The target is the ribosomal silencing factor RsfS from Pseudomonadota.

Target sequence: MTSEQLKDFVVKLLDEKKATNIHVIDVRGKSALTDFMVIASGTSSRQVSSLAEILQTSLHKEKIRALSLEGRSEGEWVLMDLNDVIVHLFKPEIRDHYNLETLWAEGEKSISAQRGLPSTLTP

Starting minibinder sequence: SLREEYERALRMVRELKEETENEIERLMLSGIERMILRKLESGKFSEDFFAGLMAFIRIIRRAMQ

Backbone model:
């Protein structure tokens, strides 16, 4: 499975299992950190923990084991390291509290070089 | 104490920010720094959250090698 296929698999599964506000950051060719970061929200700590378990189980069927999986116990912020893809799952209030999307959106602008902004301000 | 562990992680992050020459790594470290600072400000520490911070730091260190 390529890194792009792995990213797509993760996003599709999160969407099917009703994760919200799924955001993908493409870092290919810009850092050895990873190829993609996937950020998503669960509706509660329980759903965040459940999403993490579902991801791990489904990826295991594809012969993919996470290098690490942290935060599942409390379900406030789960970090899953798949090497080529880093997955972040947050409770909504925790995600807003840290304001990481604004910080990383500013960095994404610098990282991706100058680009025309998509018309993402429309509903 | 857990506060002391968060404070040590903050110093570690700040040192890594000075060491890295990669803008993406520096931005990720700035996010980790923000998360640590907000936990220190609120005093709402958890071991589970700390484990996530350390895992993220480890990922960034791996990239820096």

Every structure here is a prediction, and each verdict on binding is computed from the modelled interface rather than measured.

## Variant 1

Q: What does L27→Q do to the starting binder?

A: Predicted affinity falls sharply. L27, in the binder's second helix, rests against target G107, and with glutamine the complex can no longer be modelled reliably. Glycine leaves the surface of the target helix exposed, and a nonpolar side chain probably covers it better than an amide.

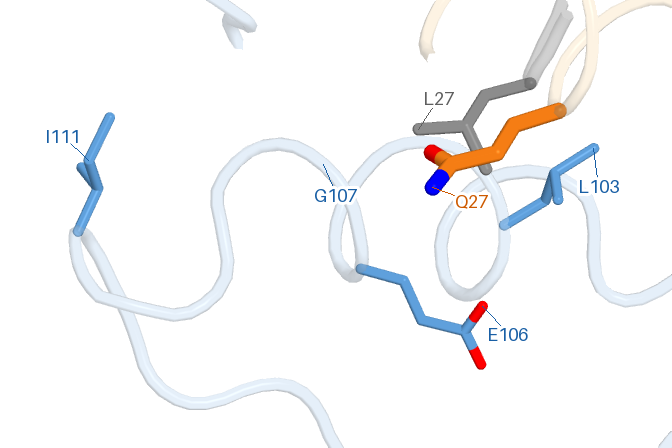
L27→Q near target L103, G107 and I111, with the old side chain gray, the new one orange and target residues blue. Throughout, dashed lines are the polar contacts of just the one model drawn; some don't hold up in repeat predictions, and the text doesn't count them.

## Variant 2

Q: How does D48→E fare in the binder's third helix?

A: It brings a large predicted loss. D48 lies against target loop residues G71, S73 and E74, and hydrogen-bonds to the E74 backbone despite their like charges. Glutamate yields no dependable binding model. The charge is unchanged, so the extra length may spoil a close fit.

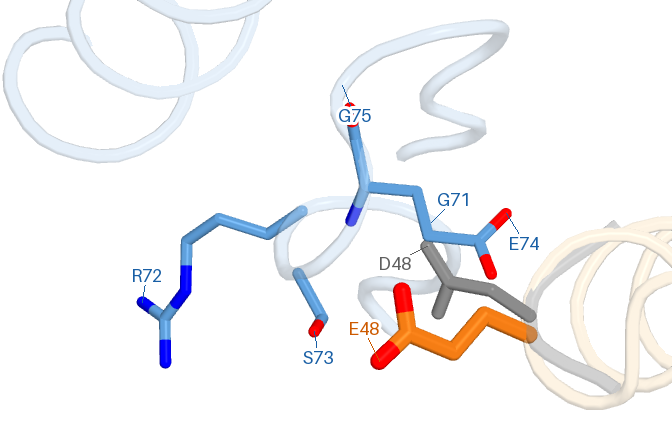
D48→E laid onto the earlier design's pose, beside target residues G71 to G75.

## Variant 3

Q: What follows from R62→Y, further along the third helix?

A: The mutation is expected to hurt. Binder R62 forms a salt bridge with target D81, whereas tyrosine finds no steady partner. The binder shifts, its M35 losing target Y98 and its R38 losing H97 and Y98. The charge pair may help hold the whole binder in register.

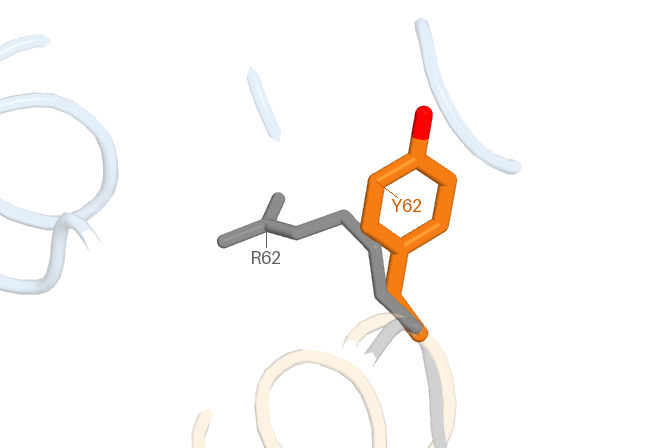
R62→Y with the old binder laid onto the new pose, and no target residue close enough to draw.

## Variant 4

Q: What is the effect of I24→V + K39→R in the second helix?

A: Predicted affinity rises, and this variant becomes the current lead. Valine keeps isoleucine's contacts with target K30 and S31 but gives up I111. Arginine keeps lysine's salt bridge to target E76 and also reaches D96. Elsewhere, binder R34 loses its hydrogen bond to the target N99 backbone, and binder R38 leaves Y98. Arginine's broad charged tip may suit the acidic patch, though neither mutation is tested alone.

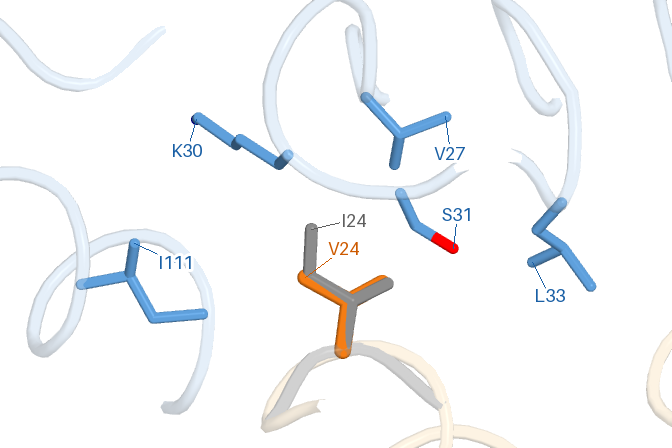
I24→V with target K30, S31, L33 and I111.

## Variant 5

Q: How does R38→H + R39→E compare with the current lead?

A: The result is a predicted loss. Histidine removes a positive charge near target R95, touches H97 and Y98, and hydrogen-bonds to H97. Glutamate hydrogen-bonds to target Y98 but forfeits the salt bridges to E76 and D96. Bringing an acid toward that acidic patch is a plausible cause, although the two effects cannot be separated.

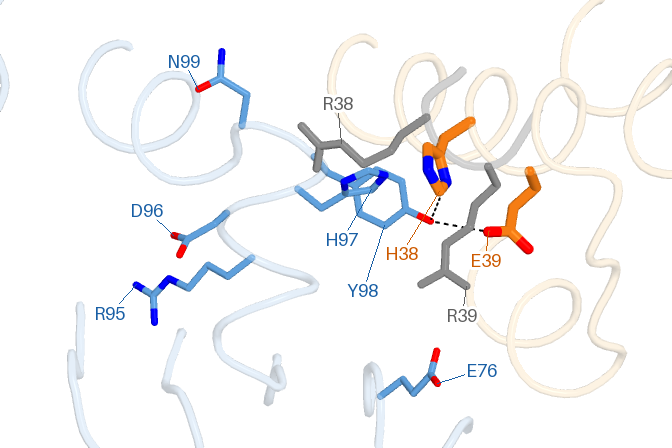
R38→H + R39→E with target E76, R95, D96, H97 and Y98.

## Variant 6

Q: What happens with R39→F + D48→E?

A: Predicted affinity drops steeply, and the binder has no reliable placement. Phenylalanine cannot replace arginine's salt bridges to target E76 and D96, while glutamate again alters the residue that fits against the target's E74 loop. D48→E was already very damaging alone, so this says little about phenylalanine.

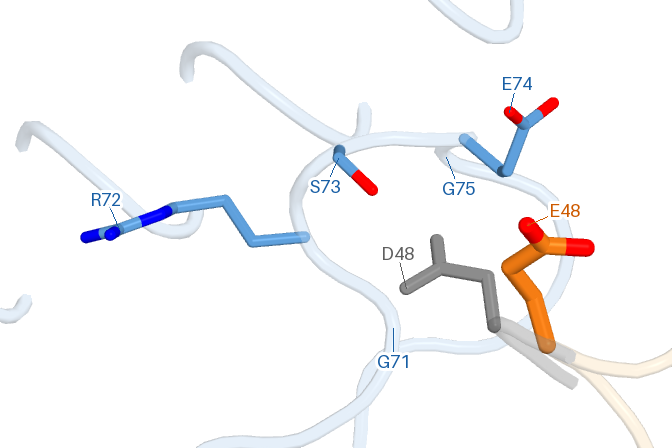
D48→E beside target residues G71 to G75.

## Variant 7

Q: Where does M35→F + A63→Q leave the design?

A: The pair is expected to hurt badly. In the current lead, binder M35 lies against target W77 and L100, and binder A63 against A32 and L33. The variant gives no trustworthy complex. A rigid ring may fit less well than flexible methionine, or glutamine may crowd the alanine site.

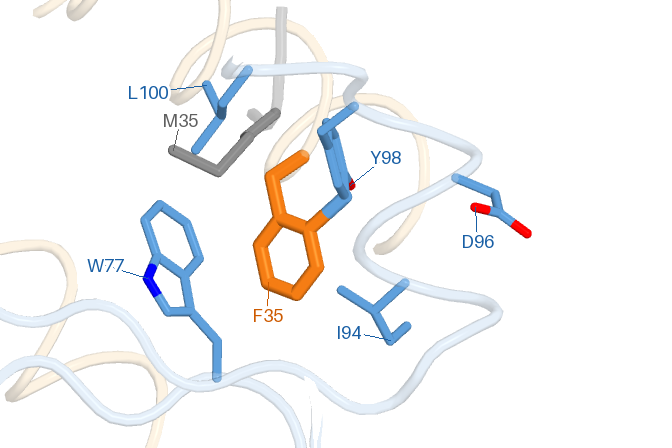
M35→F with target W77, Y98 and L100.

## Variant 8

Q: What does R34→Y do in the second helix?

A: It gives a predicted gain and is carried into the current lead. Arginine touched target L103, whereas tyrosine lies against target Y98. Nearby, binder R38 gains a hydrogen bond to target H97 and contact with Y98, and binder R39 hydrogen-bonds to Y98. The new ring seems to help organize the binder around this aromatic part of the target.

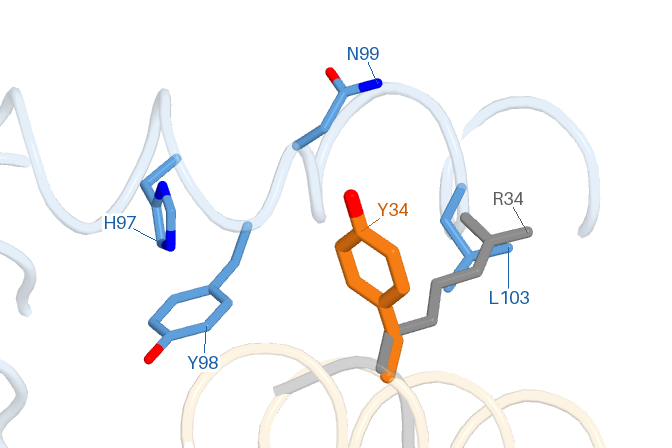
R34→Y with target H97, Y98, N99 and L103.

## Variant 9

Q: How does D48→Q affect the current lead?

A: Predicted affinity falls a long way. Glutamine removes the like charge next to target E74, yet no convincing complex forms. Glutamate and glutamine are both longer than aspartate, which suggests that a short side chain against target G71, S73 and E74 matters more than relieving repulsion.

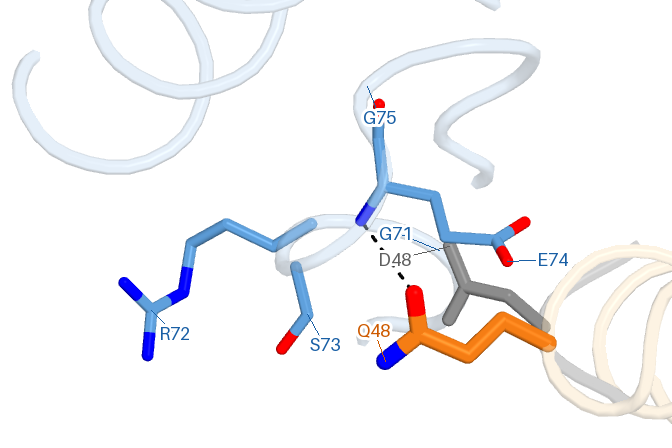
D48→Q beside target residues G71 to G75.

## Variant 10

Q: What comes of G31→W + I60→V, in the second and third helices?

A: A large predicted gain makes this the current lead. Binder G31 only grazed target L100, L103 and W104. Tryptophan nestles among target W77, H88, F90, Y98, L100 and L103, and hydrogen-bonds to the Y98 backbone. Valine keeps isoleucine's contact with target L33. Binder V24 and M28 gain nonpolar contacts, while M35 and F56 cede some. Filling a largely aromatic hollow is the likeliest explanation, though the two mutations arrive together.

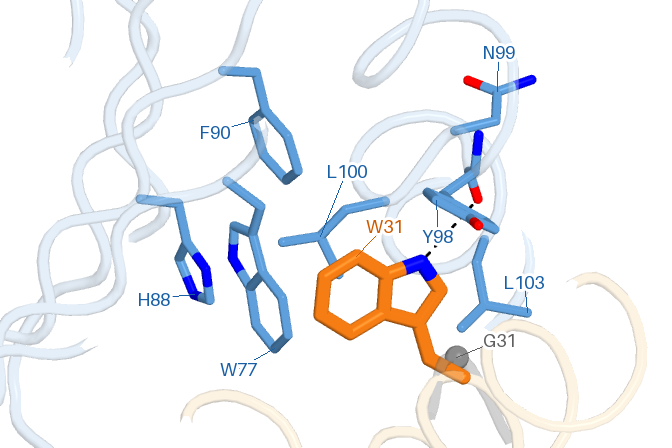
G31→W among target W77, H88, F90, Y98, L100 and L103.

## Variant 11

Q: What does L27→W change?

A: Predicted affinity falls. Binder L27 touches target L103, W104 and G107. Tryptophan keeps the latter two, reaches I25 and I111, and hydrogen-bonds to the L103 backbone. However, binder V24 loses target W104, M28 loses L100, and W31 trades W77 for M37 and W104. The bulky ring may unsettle its neighbours more than its own contacts repay.

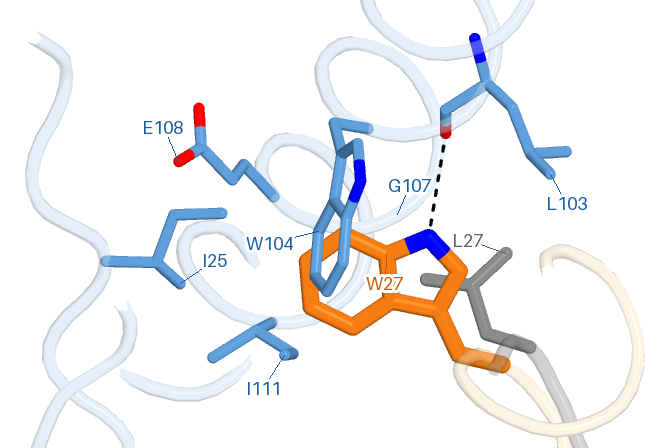
L27→W with target I25, L103, W104, G107 and I111.

## Variant 12

Q: How does the binder respond to E25→I + A63→V?

A: The predicted loss is severe, with no credible bound arrangement. Binder E25 only brushes target S31, while binder A63 sits against A32 and L33. Branched valine may be too wide for the alanine site, but isoleucine could also contribute by replacing a polar, largely uninvolved residue.

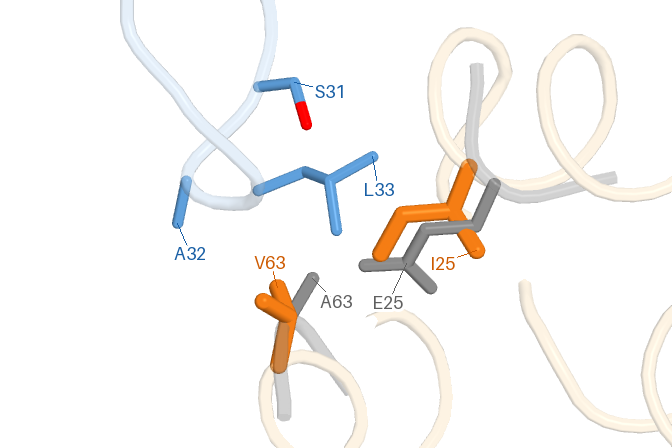
E25→I + A63→V with target S31, A32 and L33.

## Variant 13

Q: What about A51→K + I59→N in the third helix?

A: These mutations are expected to hurt greatly, and the binder's position becomes uncertain. Binder A51 touches target E70, and I59 lies against L33, D81 and I86. Lysine could in principle pair with E70 but may lack room, while asparagine puts a polar group into a mostly nonpolar contact. Either could be responsible.

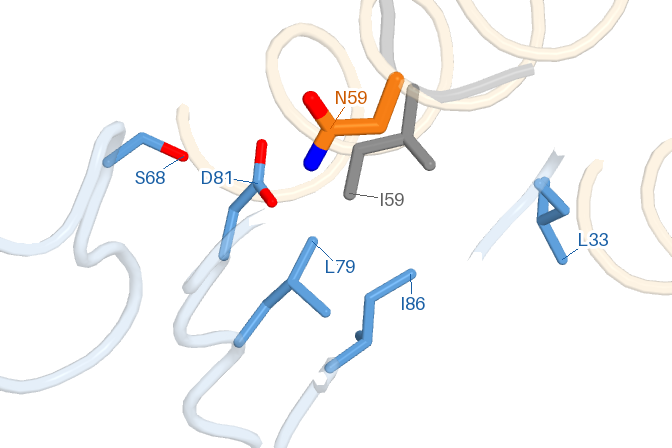
I59→N laid onto the earlier design's pose, with target L33, L79, D81 and I86.

## Variant 14

Q: How does W31→H + Y34→M compare?

A: It comes out as a predicted loss. Histidine still touches target Y98, L100 and L103, but loses W77, H88, F90 and the hydrogen bond to the Y98 backbone. Methionine keeps tyrosine's contact with target Y98. The smaller ring probably leaves the hollow underfilled, though the change at position 34 may share the cost.

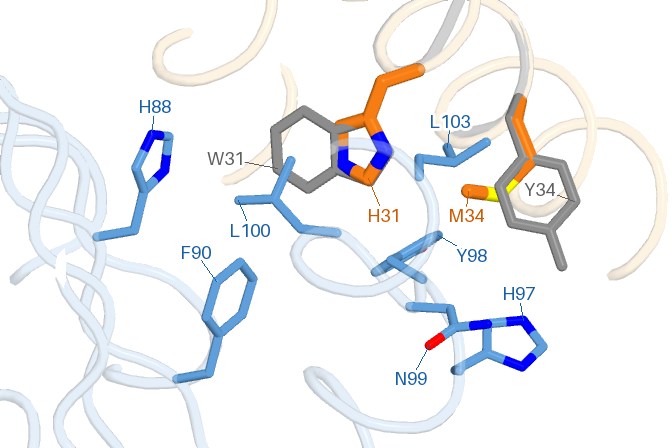
W31→H + Y34→M with target H88, F90, Y98, L100 and L103.

## Variant 15

Q: What results from E25→D + R38→H?

A: Predicted affinity holds about level, and the current lead stays. Where glutamate hardly met target S31, aspartate hydrogen-bonds to S31 and the A32 backbone and touches L33. Histidine gives up arginine's contacts with target H97 but stays against Y98 and hydrogen-bonds to it. Gains and losses may cancel, or these polar contacts may count for little.

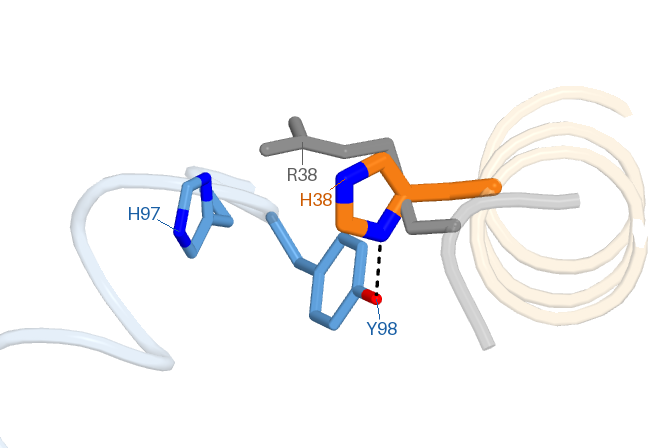
R38→H with target H97 and Y98.

## Variant 16

Q: What is the outcome of R38→H + F56→L?

A: Little change is predicted, so neither mutation is kept. Histidine preserves contact with target H97 and Y98 and hydrogen-bonds to both. Leucine keeps phenylalanine's contact with target L79 and exchanges H88 for W77. Both positions appear tolerant, which also points toward R39→E as the costlier part of variant 5.

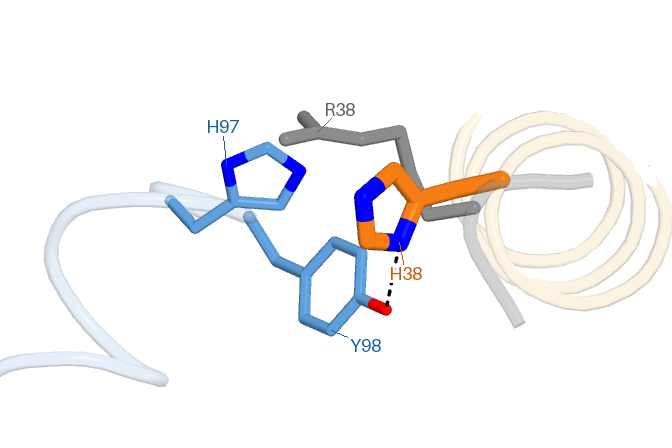
R38→H beside target H97 and Y98.

## Variant 17

Q: What does A63→E do by itself?

A: Predicted affinity plunges, and the model finds no dependable way to seat the binder. Alanine's methyl group fits against target A32 and L33, where glutamate brings both bulk and charge. The variants with glutamine or valine here also suffer large losses, consistent with a site that has room only for a small residue.

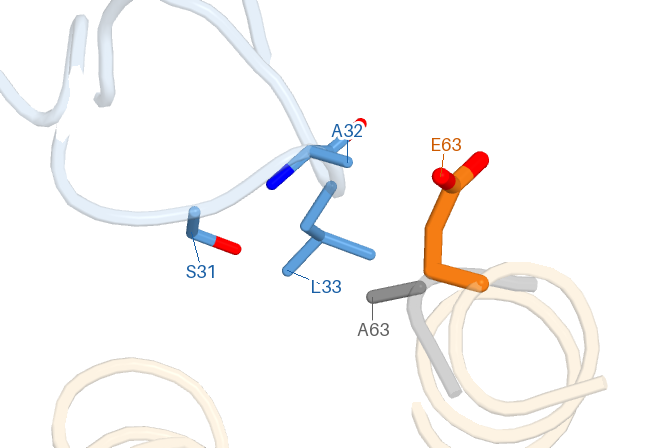
A63→E with target S31, A32 and L33.

## Variant 18

Q: How does L27→V + F49→K turn out?

A: It is expected to hurt heavily, and no reliable complex emerges. Valine has less reach than binder L27, which spans target L103, W104 and G107. Lysine replaces a ring lying against target W77 and Y98 with a charged chain. Both changes plausibly weaken nonpolar packing, and their shares are unknown.

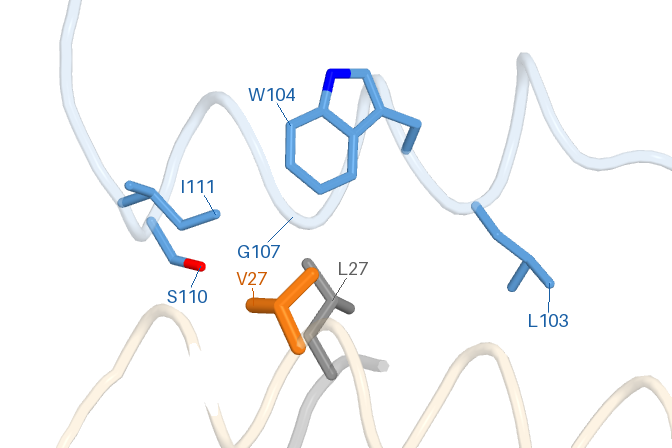
L27→V with target L103, W104, G107 and I111.

## Variant 19

Q: What effect does E23→R + G52→A have?

A: Predicted affinity is essentially unchanged, and the current lead stands. Binder E23 rests against target I111, while arginine only skims G107, E108 and I111. Alanine turns glycine's faint contacts with target E70 and W77 into firmer ones. A small loss may offset a small gain.

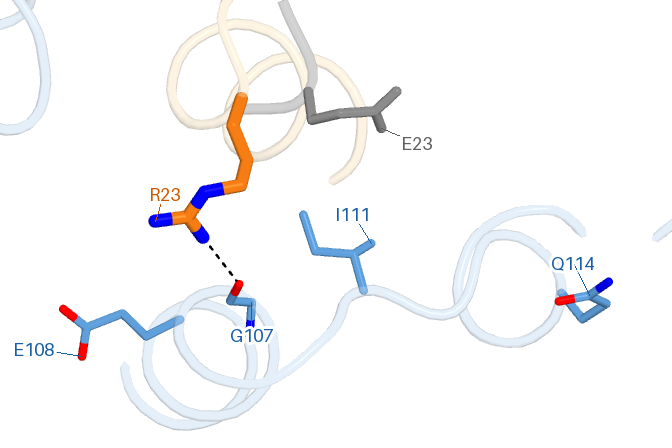
E23→R with target G107, E108, I111 and Q114.

## What RsfS wants from a binder

The best design overall is variant 10, which carries I24→V + G31→W + R34→Y + K39→R + I60→V. Its modelled interface is confident, and its predicted gain over the start is large.

Final sequence: SLREEYERALRMVRELKEETENEVERLMLSWIEYMILRRLESGKFSEDFFAGLMAFIRIVRRAMQ

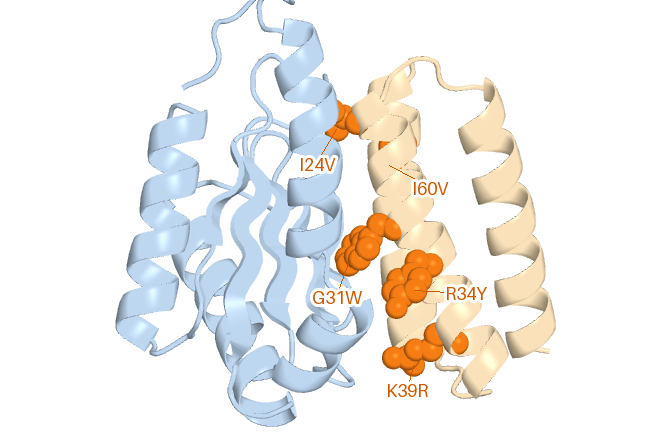
The whole final complex, with the target pale blue, the binder pale orange and the side chains that differ from the start as orange spheres.

The predictions favor a nonpolar core, with tryptophan at binder position 31 filling the hollow lined by target W77, H88, F90, Y98, L100 and L103. Tyrosine at binder 34 suits target Y98, and leucine at 27 suits the helix around target G107 better than glutamine or tryptophan. Binder M35, F49 and I59 appear worth keeping, though they were changed only alongside other mutations.

Around that core, the models favor arginine at binder 39 near target E76, and at 62 opposite target D81. They prefer short side chains in two places: aspartate at binder 48 against the target's E74 loop, and alanine at 63 against target A32 and L33. Binder positions 23, 38, 52 and 56 seem more forgiving, judging from paired changes.

The predictions argue against lengthening position 48, enlarging 63, putting polar groups into the nonpolar contacts, or giving up the arginines that face the target's acids.